# Shaping an antibody Fv against a nucleoside phosphorylase

The target, pyrimidine/purine nucleoside phosphorylase from Anaeromyxobacter sp.: MNDRPRPCSNPAMLKHNTYFEGGVQSVGFERNGRRHTVGVVDAGEFHFATDAAERMTVVSGELWAKLPGEAAFRPFASGTVFEVPAKSGFEVKALAPAAYLCEFL

The starting antibody Fv: VH: QVQLVQSGAEVKKPGASVKVSCKASGYTFTSYFINWVRQAPGQGLEWMGDILFARDRPQYDKKFQGRVTMTRDTSISTAYMELSRLRSDDTAVYYCARFGSVMIPSKDNGVWGQGTTVTVSS VL: DIQMTQSPSFLSASVGDRVTITCRASQGISGFLAWYQQKPEKAPKRLIYAAKYLESGVPSRFSGSGSGTEFTLTISSLQPEDFATYYCQQLLSDPSTFGQGTKLEIK

In silico complex, binder last:
Amino acid sequence: MNDRPRPCSNPAMLKHNTYFEGGVQSVGFERNGRRHTVGVVDAGEFHFATDAAERMTVVSGELWAKLPGEAAFRPFASGTVFEVPAKSGFEVKALAPAAYLCEFL
Amino acid sequence: QVQLVQSGAEVKKPGASVKVSCKASGYTFTSYFINWVRQAPGQGLEWMGDILFARDRPQYDKKFQGRVTMTRDTSISTAYMELSRLRSDDTAVYYCARFGSVMIPSKDNGVWGQGTTVTVSS
Amino acid sequence: DIQMTQSPSFLSASVGDRVTITCRASQGISGFLAWYQQKPEKAPKRLIYAAKYLESGVPSRFSGSGSGTEFTLTISSLQPEDFATYYCQQLLSDPSTFGQGTKLEIK
């Protein structure tokens, strides 16, 4: 068993991410050199930090998000997109499970 | 099982400060907001502010801005609310709460502390 | 800020009655509303979350409905232990405001 990381020898392996005790779960992948995740936010309230800038596309359901510099949550229905700057964060609320695509920019 | 346990009752004079603690157990403390709500005798519930433990960045209702400080110590899973320059109309029961609109199957959502009575009298 | 207005502020009723309490938000809050029961000297207890879902352990005679700006809490057959003060709370925007309360007393 090799216990050292092998960066170039393990490409394309799907990476499962779990956050907030299972309230948010995603699967990560790379495409055209850009990192992506597809995930689900369960009903609830969550705060996300960003390192890289992120583009969030809601693919099923509805997310309410409070974006940097905004005073209030706004609804984002399926098919809508929002972006969050690098080194920042945003808050999310959902009344029911919702799915998203996140692109790291 | 999620629990919020608050510090004991306090009697203060006008002009003093009070710091109420709220110790959380039974969940990952840093992933959720802790809200502070007060209730003066015979009155309704009044939201004071909240703090997210992952970030030391509280939000306050404007009426308390400048007098309230909400902090947390993640190493002991404890949130604090400090109210300064106390007045007689700050006499109330102070609650910490995890409101959460989270529908995760857990009976621990919507948890409130037992309340801390603060009496401000000269 | 979003103001929450409950109606009525005070209600006198008998055991067995059907009771309805309403809550109006000053702006749309979707379904981000909770209902609480509070008895004297006790912390509030959540009954309903997300406007319509019953909290675990809460009797089925309680129900919630509404979306947007108008919400109701219904007790289908009032029991002696239901005499308390009831609050709605919006959970969409800070400050997370409460209604002024509805005190439900025995007739």

Binder residues carry the label VH or VL, and all others belong to the target. Numbering runs sequentially along each chain rather than by an antibody scheme. Every structure and binding effect described here is computed, not measured.

The site spans several strands and neighbouring loops. At the start, VH Thr28 hydrogen-bonds to Glu21, VH Phe33 rests against Glu45, VH Leu52 and VH Arg55 meet His47, and VH Met103 lies against Ala43. VL Phe32 covers Trp64, Lys93 and Leu95, while the backbones of VL Leu91 and VL Leu92 hydrogen-bond to Lys93.

Each variant is made from the working design, the best so far, and is compared with it.

## CDR-H3 and the stretch around Gly44

The replacement VH I104D scores far below the starting design. VH Ile104 only grazes Phe20, Gly23, Asp42 and Ala43, yet with aspartate there the binder has no reliably predicted position on the target. A negative charge near Asp42 may be unwelcome, or the isoleucine may help shape its own loop.

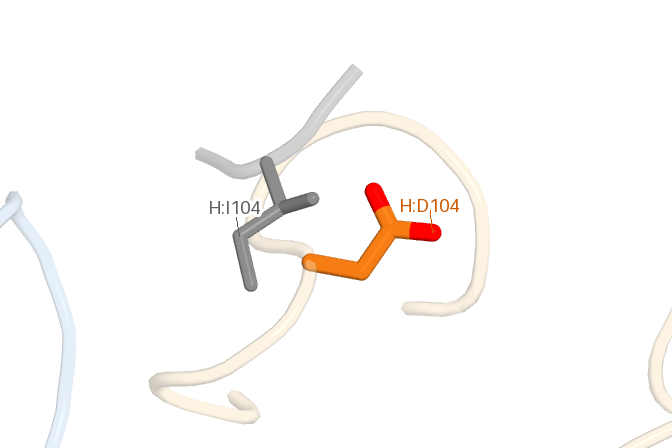
VH I104D, with the old binder laid onto the new pose and no target residue near enough to draw; close-ups show old side chains in gray, new ones in orange and target residues in blue. Throughout, dashed lines are the polar contacts of just the one model drawn; the text goes by what most predictions agree on, which may be fewer bonds.

VH S101M is probably inferior by the score and is not kept. The serine brushes Gly44 and Glu45, whereas methionine reaches Lys93 and Leu95 and forms a backbone-to-backbone hydrogen bond with Glu45. However, the binder shifts: VH Tyr27 takes over hydrogen bonding to Glu21 from VH Thr28, and VL Leu92 loses its bond to Lys93. The local gain may be paid for elsewhere.

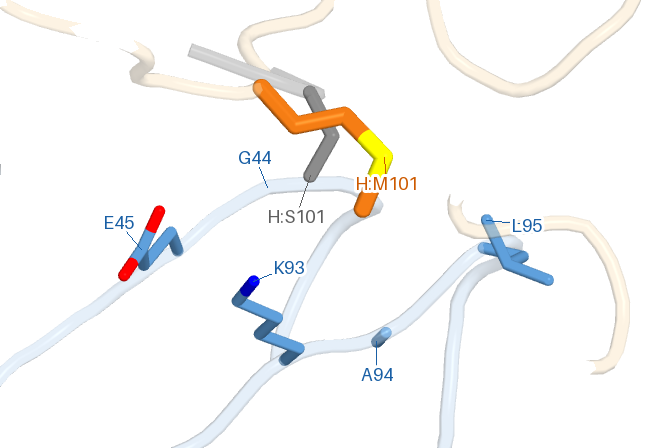
VH S101M beside target Gly44, Glu45, Lys93 and Leu95.

The variant combining VH R57Y, S101L and M103R scores above the starting design and becomes the working design. In CDR-H2, VH Tyr57 lies against His47, where the arginine had no lasting contact. VH Leu101 fits against Gly44, Glu45 and Lys93. VH Arg103 gives up the methionine's contact with Ala43, which VH Val102 now supplies. Added packing is a plausible cause, but no single replacement can take the credit.

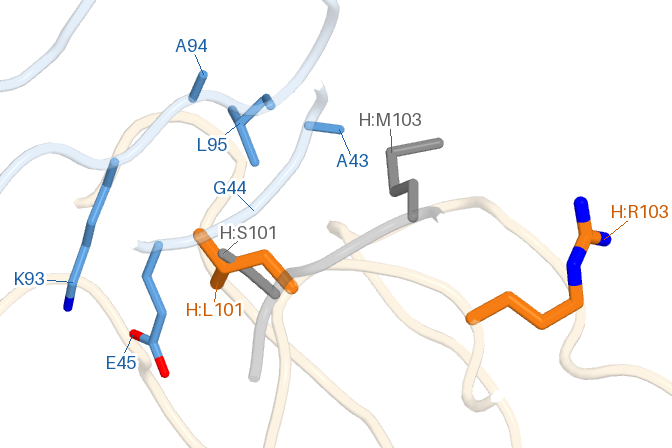
VH S101L and M103R with target Ala43 to Glu45 and Lys93 to Leu95.

## The surfaces around Trp64 and His47

Together, VH V102T, VL F32Y and VL L92F are far inferior by the score. In the working design, VH Val102 touches Ala43, VL Phe32 covers Trp64, Lys93 and Leu95, and VL Leu92 meets Trp64 and Phe73. The variant gives no trustworthy complex to compare. New hydroxyls at nonpolar contacts, or a bulkier ring beside Trp64, could each be responsible.

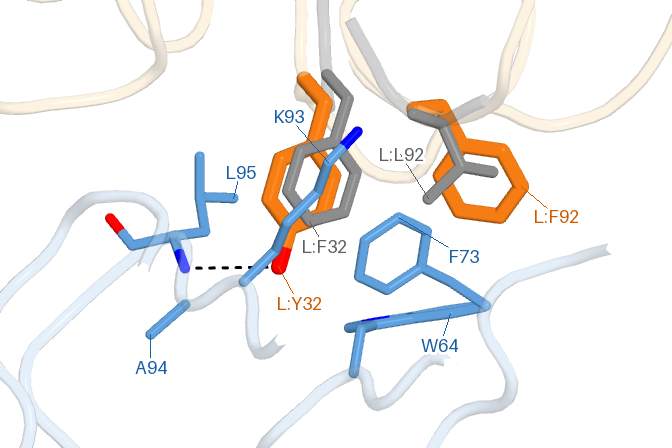
VL F32Y and L92F near target Trp64, Phe73, Lys93 and Leu95.

A variant carrying VH L52F, R55T and K107S scores below the working design. VH Phe52 keeps the leucine's contact with His47 and adds Phe20, but VH Tyr57 leaves His47. VH Thr55 loses the arginine's faint contact with Ala49, and VH position 107 has no stable partner before or after. New CDR-H1 contacts with Glu21 do not make up the difference, and its source remains unclear.

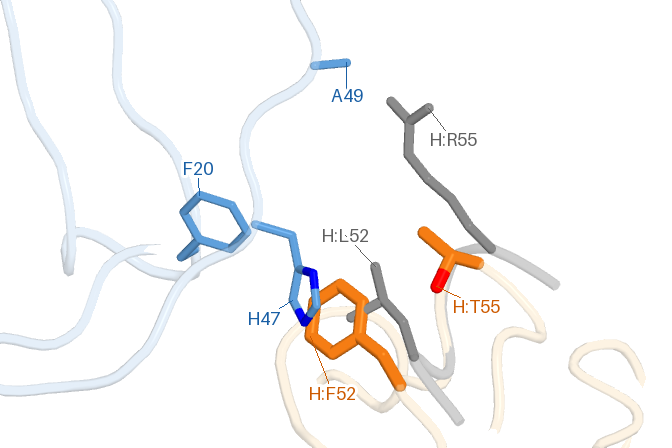
VH L52F and R55T with target Phe20, His47 and Ala49.

On its own, VL F32V in CDR-L1 scores far below the working design. The phenylalanine spans Trp64, Lys93 and Leu95, and with valine the binder cannot be placed with confidence. A short, branched side chain probably cannot cover this broad patch as a flat ring does.

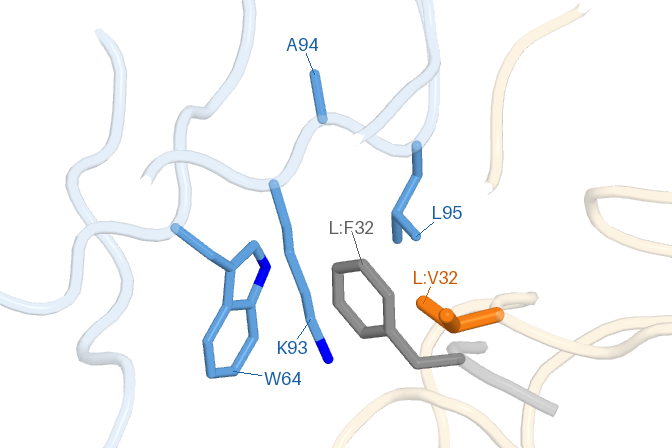
VL F32V facing target Trp64, Lys93, Ala94 and Leu95.

## The CDR3 loops near Ala43 and Lys93

The combination of VH V102S, VH K107R and VL S96Y is superior by the score, and all three are carried forward. VL Tyr96 hydrogen-bonds to Lys93, whereas the shorter serine had no regular partner. VH Ser102 touches Ala43 more lightly than valine did, and VH Arg107 just reaches Glu21. Nearby, VH Arg103 settles against Pro97, while VH Leu101 loses its packing with Glu45 and Lys93. The tyrosine's bond is an attractive explanation, though no variant isolates it.

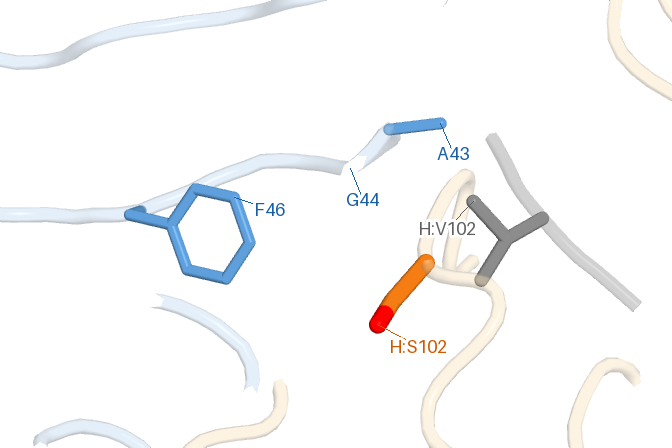
VH V102S beside target Ala43, Gly44 and Phe46.

VH R103M, which restores the starting residue, scores below the new working design. In this setting the arginine forms a salt bridge with Asp42 and lies against Ala43 and Pro97. Methionine keeps the backbone hydrogen bond to Ala43 but packs with Phe20, Gly23 and Phe46 instead. Pairing with the acidic Asp42 may be worth more than that nonpolar contact. Arginine stays.

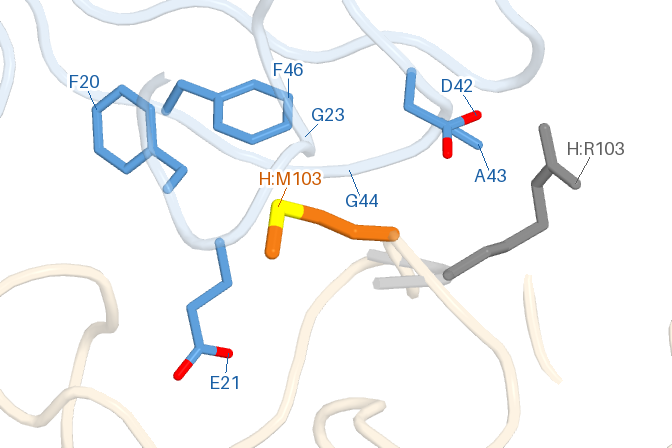
VH R103M among target Phe20, Gly23, Asp42, Ala43 and Phe46.

## The CDR1 loops of both chains

With VH S31V, the variant scores about level with the working design and is not adopted. The serine touches Phe20 and hydrogen-bonds to Glu21; valine, lacking a hydroxyl, keeps only Phe20. VH Thr28 gains hydrogen bonds to Glu21, which may compensate, while VH Arg103 loses contact with Pro97.

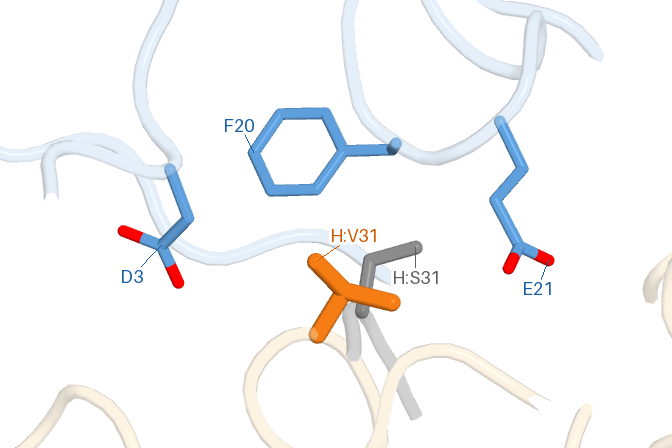
VH S31V near target Asp3, Phe20 and Glu21.

VL F32I proves far inferior by the score. Isoleucine still meets Trp64 and Lys93 but misses Leu95. The binder shifts, moving VH Phe33 from Glu45 to His47 and Glu91 and pulling VH Ser31 off Phe20. Taken with the valine result, this suggests that hydrophobicity alone is not enough here, and that the ring's size and shape help set the orientation of the whole Fv.

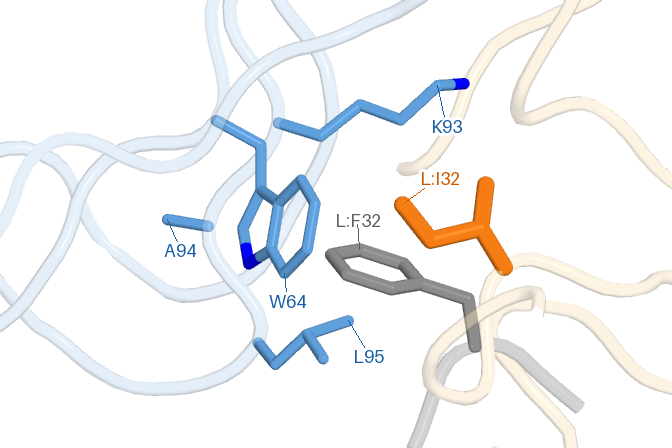
VL F32I facing target Trp64, Lys93, Ala94 and Leu95.

VH S31I leaves the score essentially unchanged, so serine remains. Isoleucine trades the hydrogen bond for packing across Asp3, Phe20 and Glu21, and VH Thr28 again bonds to Glu21. This position seems to tolerate both a small polar side chain and branched nonpolar ones.

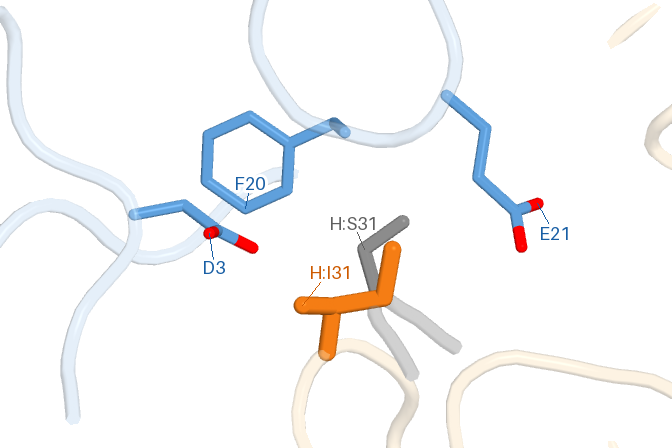
VH S31I near target Asp3, Phe20 and Glu21.

## CDR-H2 and CDR-H3

Made alone, VH L52F scores above the working design and is kept. Both side chains contact His47, but an aromatic ring may fit the flat imidazole more closely. VH Thr28 also gains bonds to Glu21, although these have appeared in variants that brought no improvement. The earlier loss with VH L52F may therefore reflect its companion replacements or the different background.

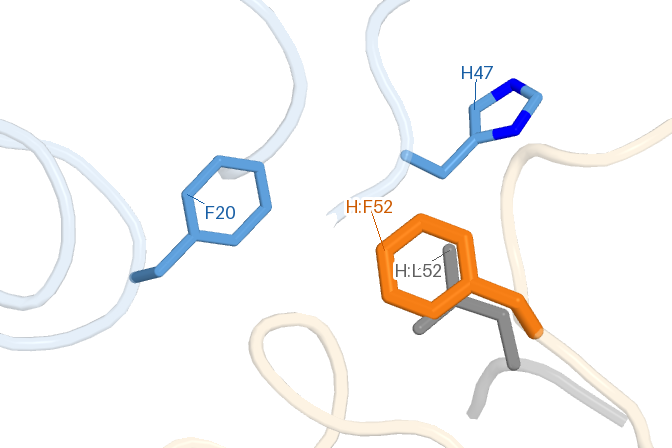
VH L52F with target Phe20 and His47.

The score is about the same after VH P105S, and proline is retained. Neither residue holds a contact with the target. Small gains elsewhere, with VH Ser31 and VH Arg107 engaging Glu21 and VH Ser102 meeting Ala43, bring no clear predicted benefit.

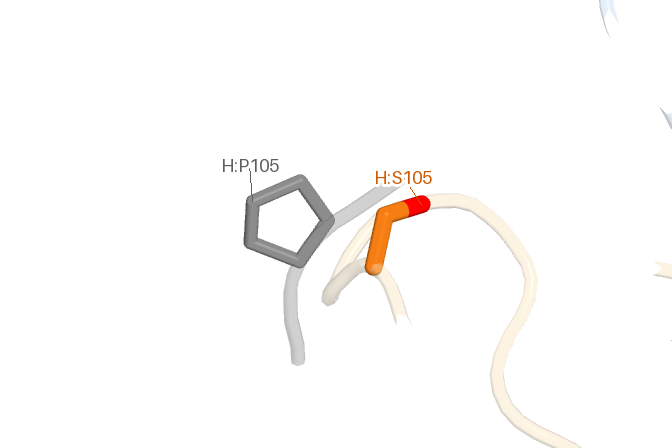
VH P105S, with no target residue close enough to be drawn.

## CDR-L3 and the Phe73 loop

VL S93N is superior by the score and joins the working design. The serine only skims Ala72, Phe73 and Lys93. Asparagine rests against Ala72 and hydrogen-bonds to the backbone of Phe73, so its longer amide side chain appears to close a gap that serine leaves open.

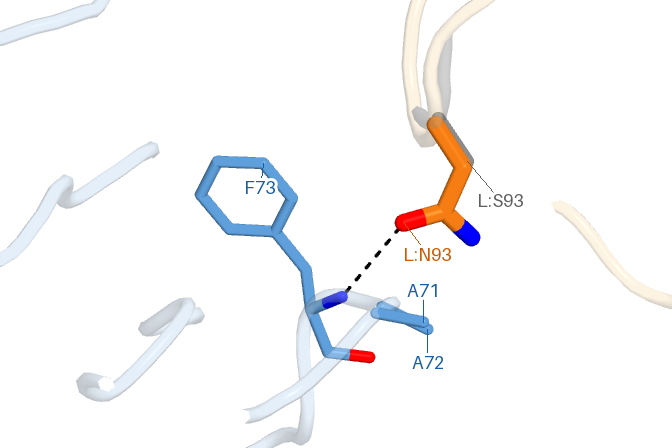
VL S93N beside target Ala71, Ala72 and Phe73.

## The whole interface

The best design overall: VH: QVQLVQSGAEVKKPGASVKVSCKASGYTFTSYFINWVRQAPGQGLEWMGDIFFARDYPQYDKKFQGRVTMTRDTSISTAYMELSRLRSDDTAVYYCARFGLSRIPSRDNGVWGQGTTVTVSS VL: DIQMTQSPSFLSASVGDRVTITCRASQGISGFLAWYQQKPEKAPKRLIYAAKYLESGVPSRFSGSGSGTEFTLTISSLQPEDFATYYCQQLLNDPYTFGQGTKLEIK

It carries VH L52F, R57Y, S101L, V102S, M103R and K107R, with VL S93N and S96Y. It scores far above the starting design, and its interface is predicted with confidence.

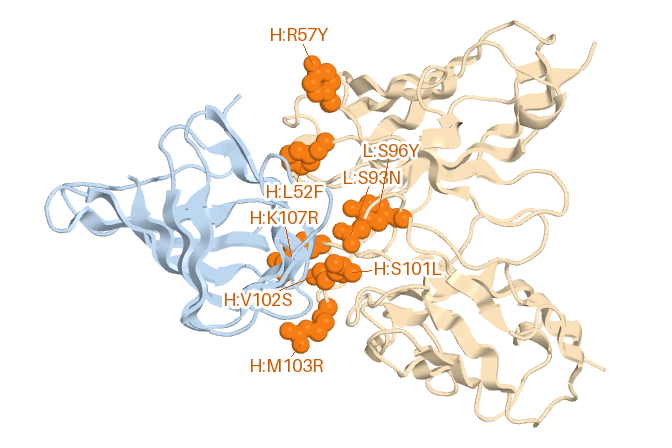
The final complex, with the target in pale blue, the binder in pale orange and side chains that differ from the start as orange spheres.

The predictions favor phenylalanine at VL 32, lying across Trp64, Lys93 and Leu95. Around it they favor polar groups with enough reach: VL Tyr96, introduced with other replacements, joins the CDR-L3 backbone in bonding to Lys93, and VL Asn93 bonds to the backbone of Phe73. The final model also pairs VL Asp94 with Lys66 and VH Arg55 with Glu91, though neither salt bridge is tested alone.

On VH, the predictions favor phenylalanine at 52 against His47, and arginine over methionine at 103, although the final model shows that arginine only against Pro97, without the Asp42 salt bridge. VH Thr28 and VH Tyr32 supply hydrogen bonds to Glu21, while VH Phe33 and VH Leu101 cover the strand from Gly44 to Phe46. The replacements tried at VH 31 and VH 105 make little difference.

For predicted binding, the changes to avoid are branched aliphatic residues at VL 32, aspartate at VH 104 and probably methionine at VH 101. Additional contacts count for little when the binder must shift its position to make them.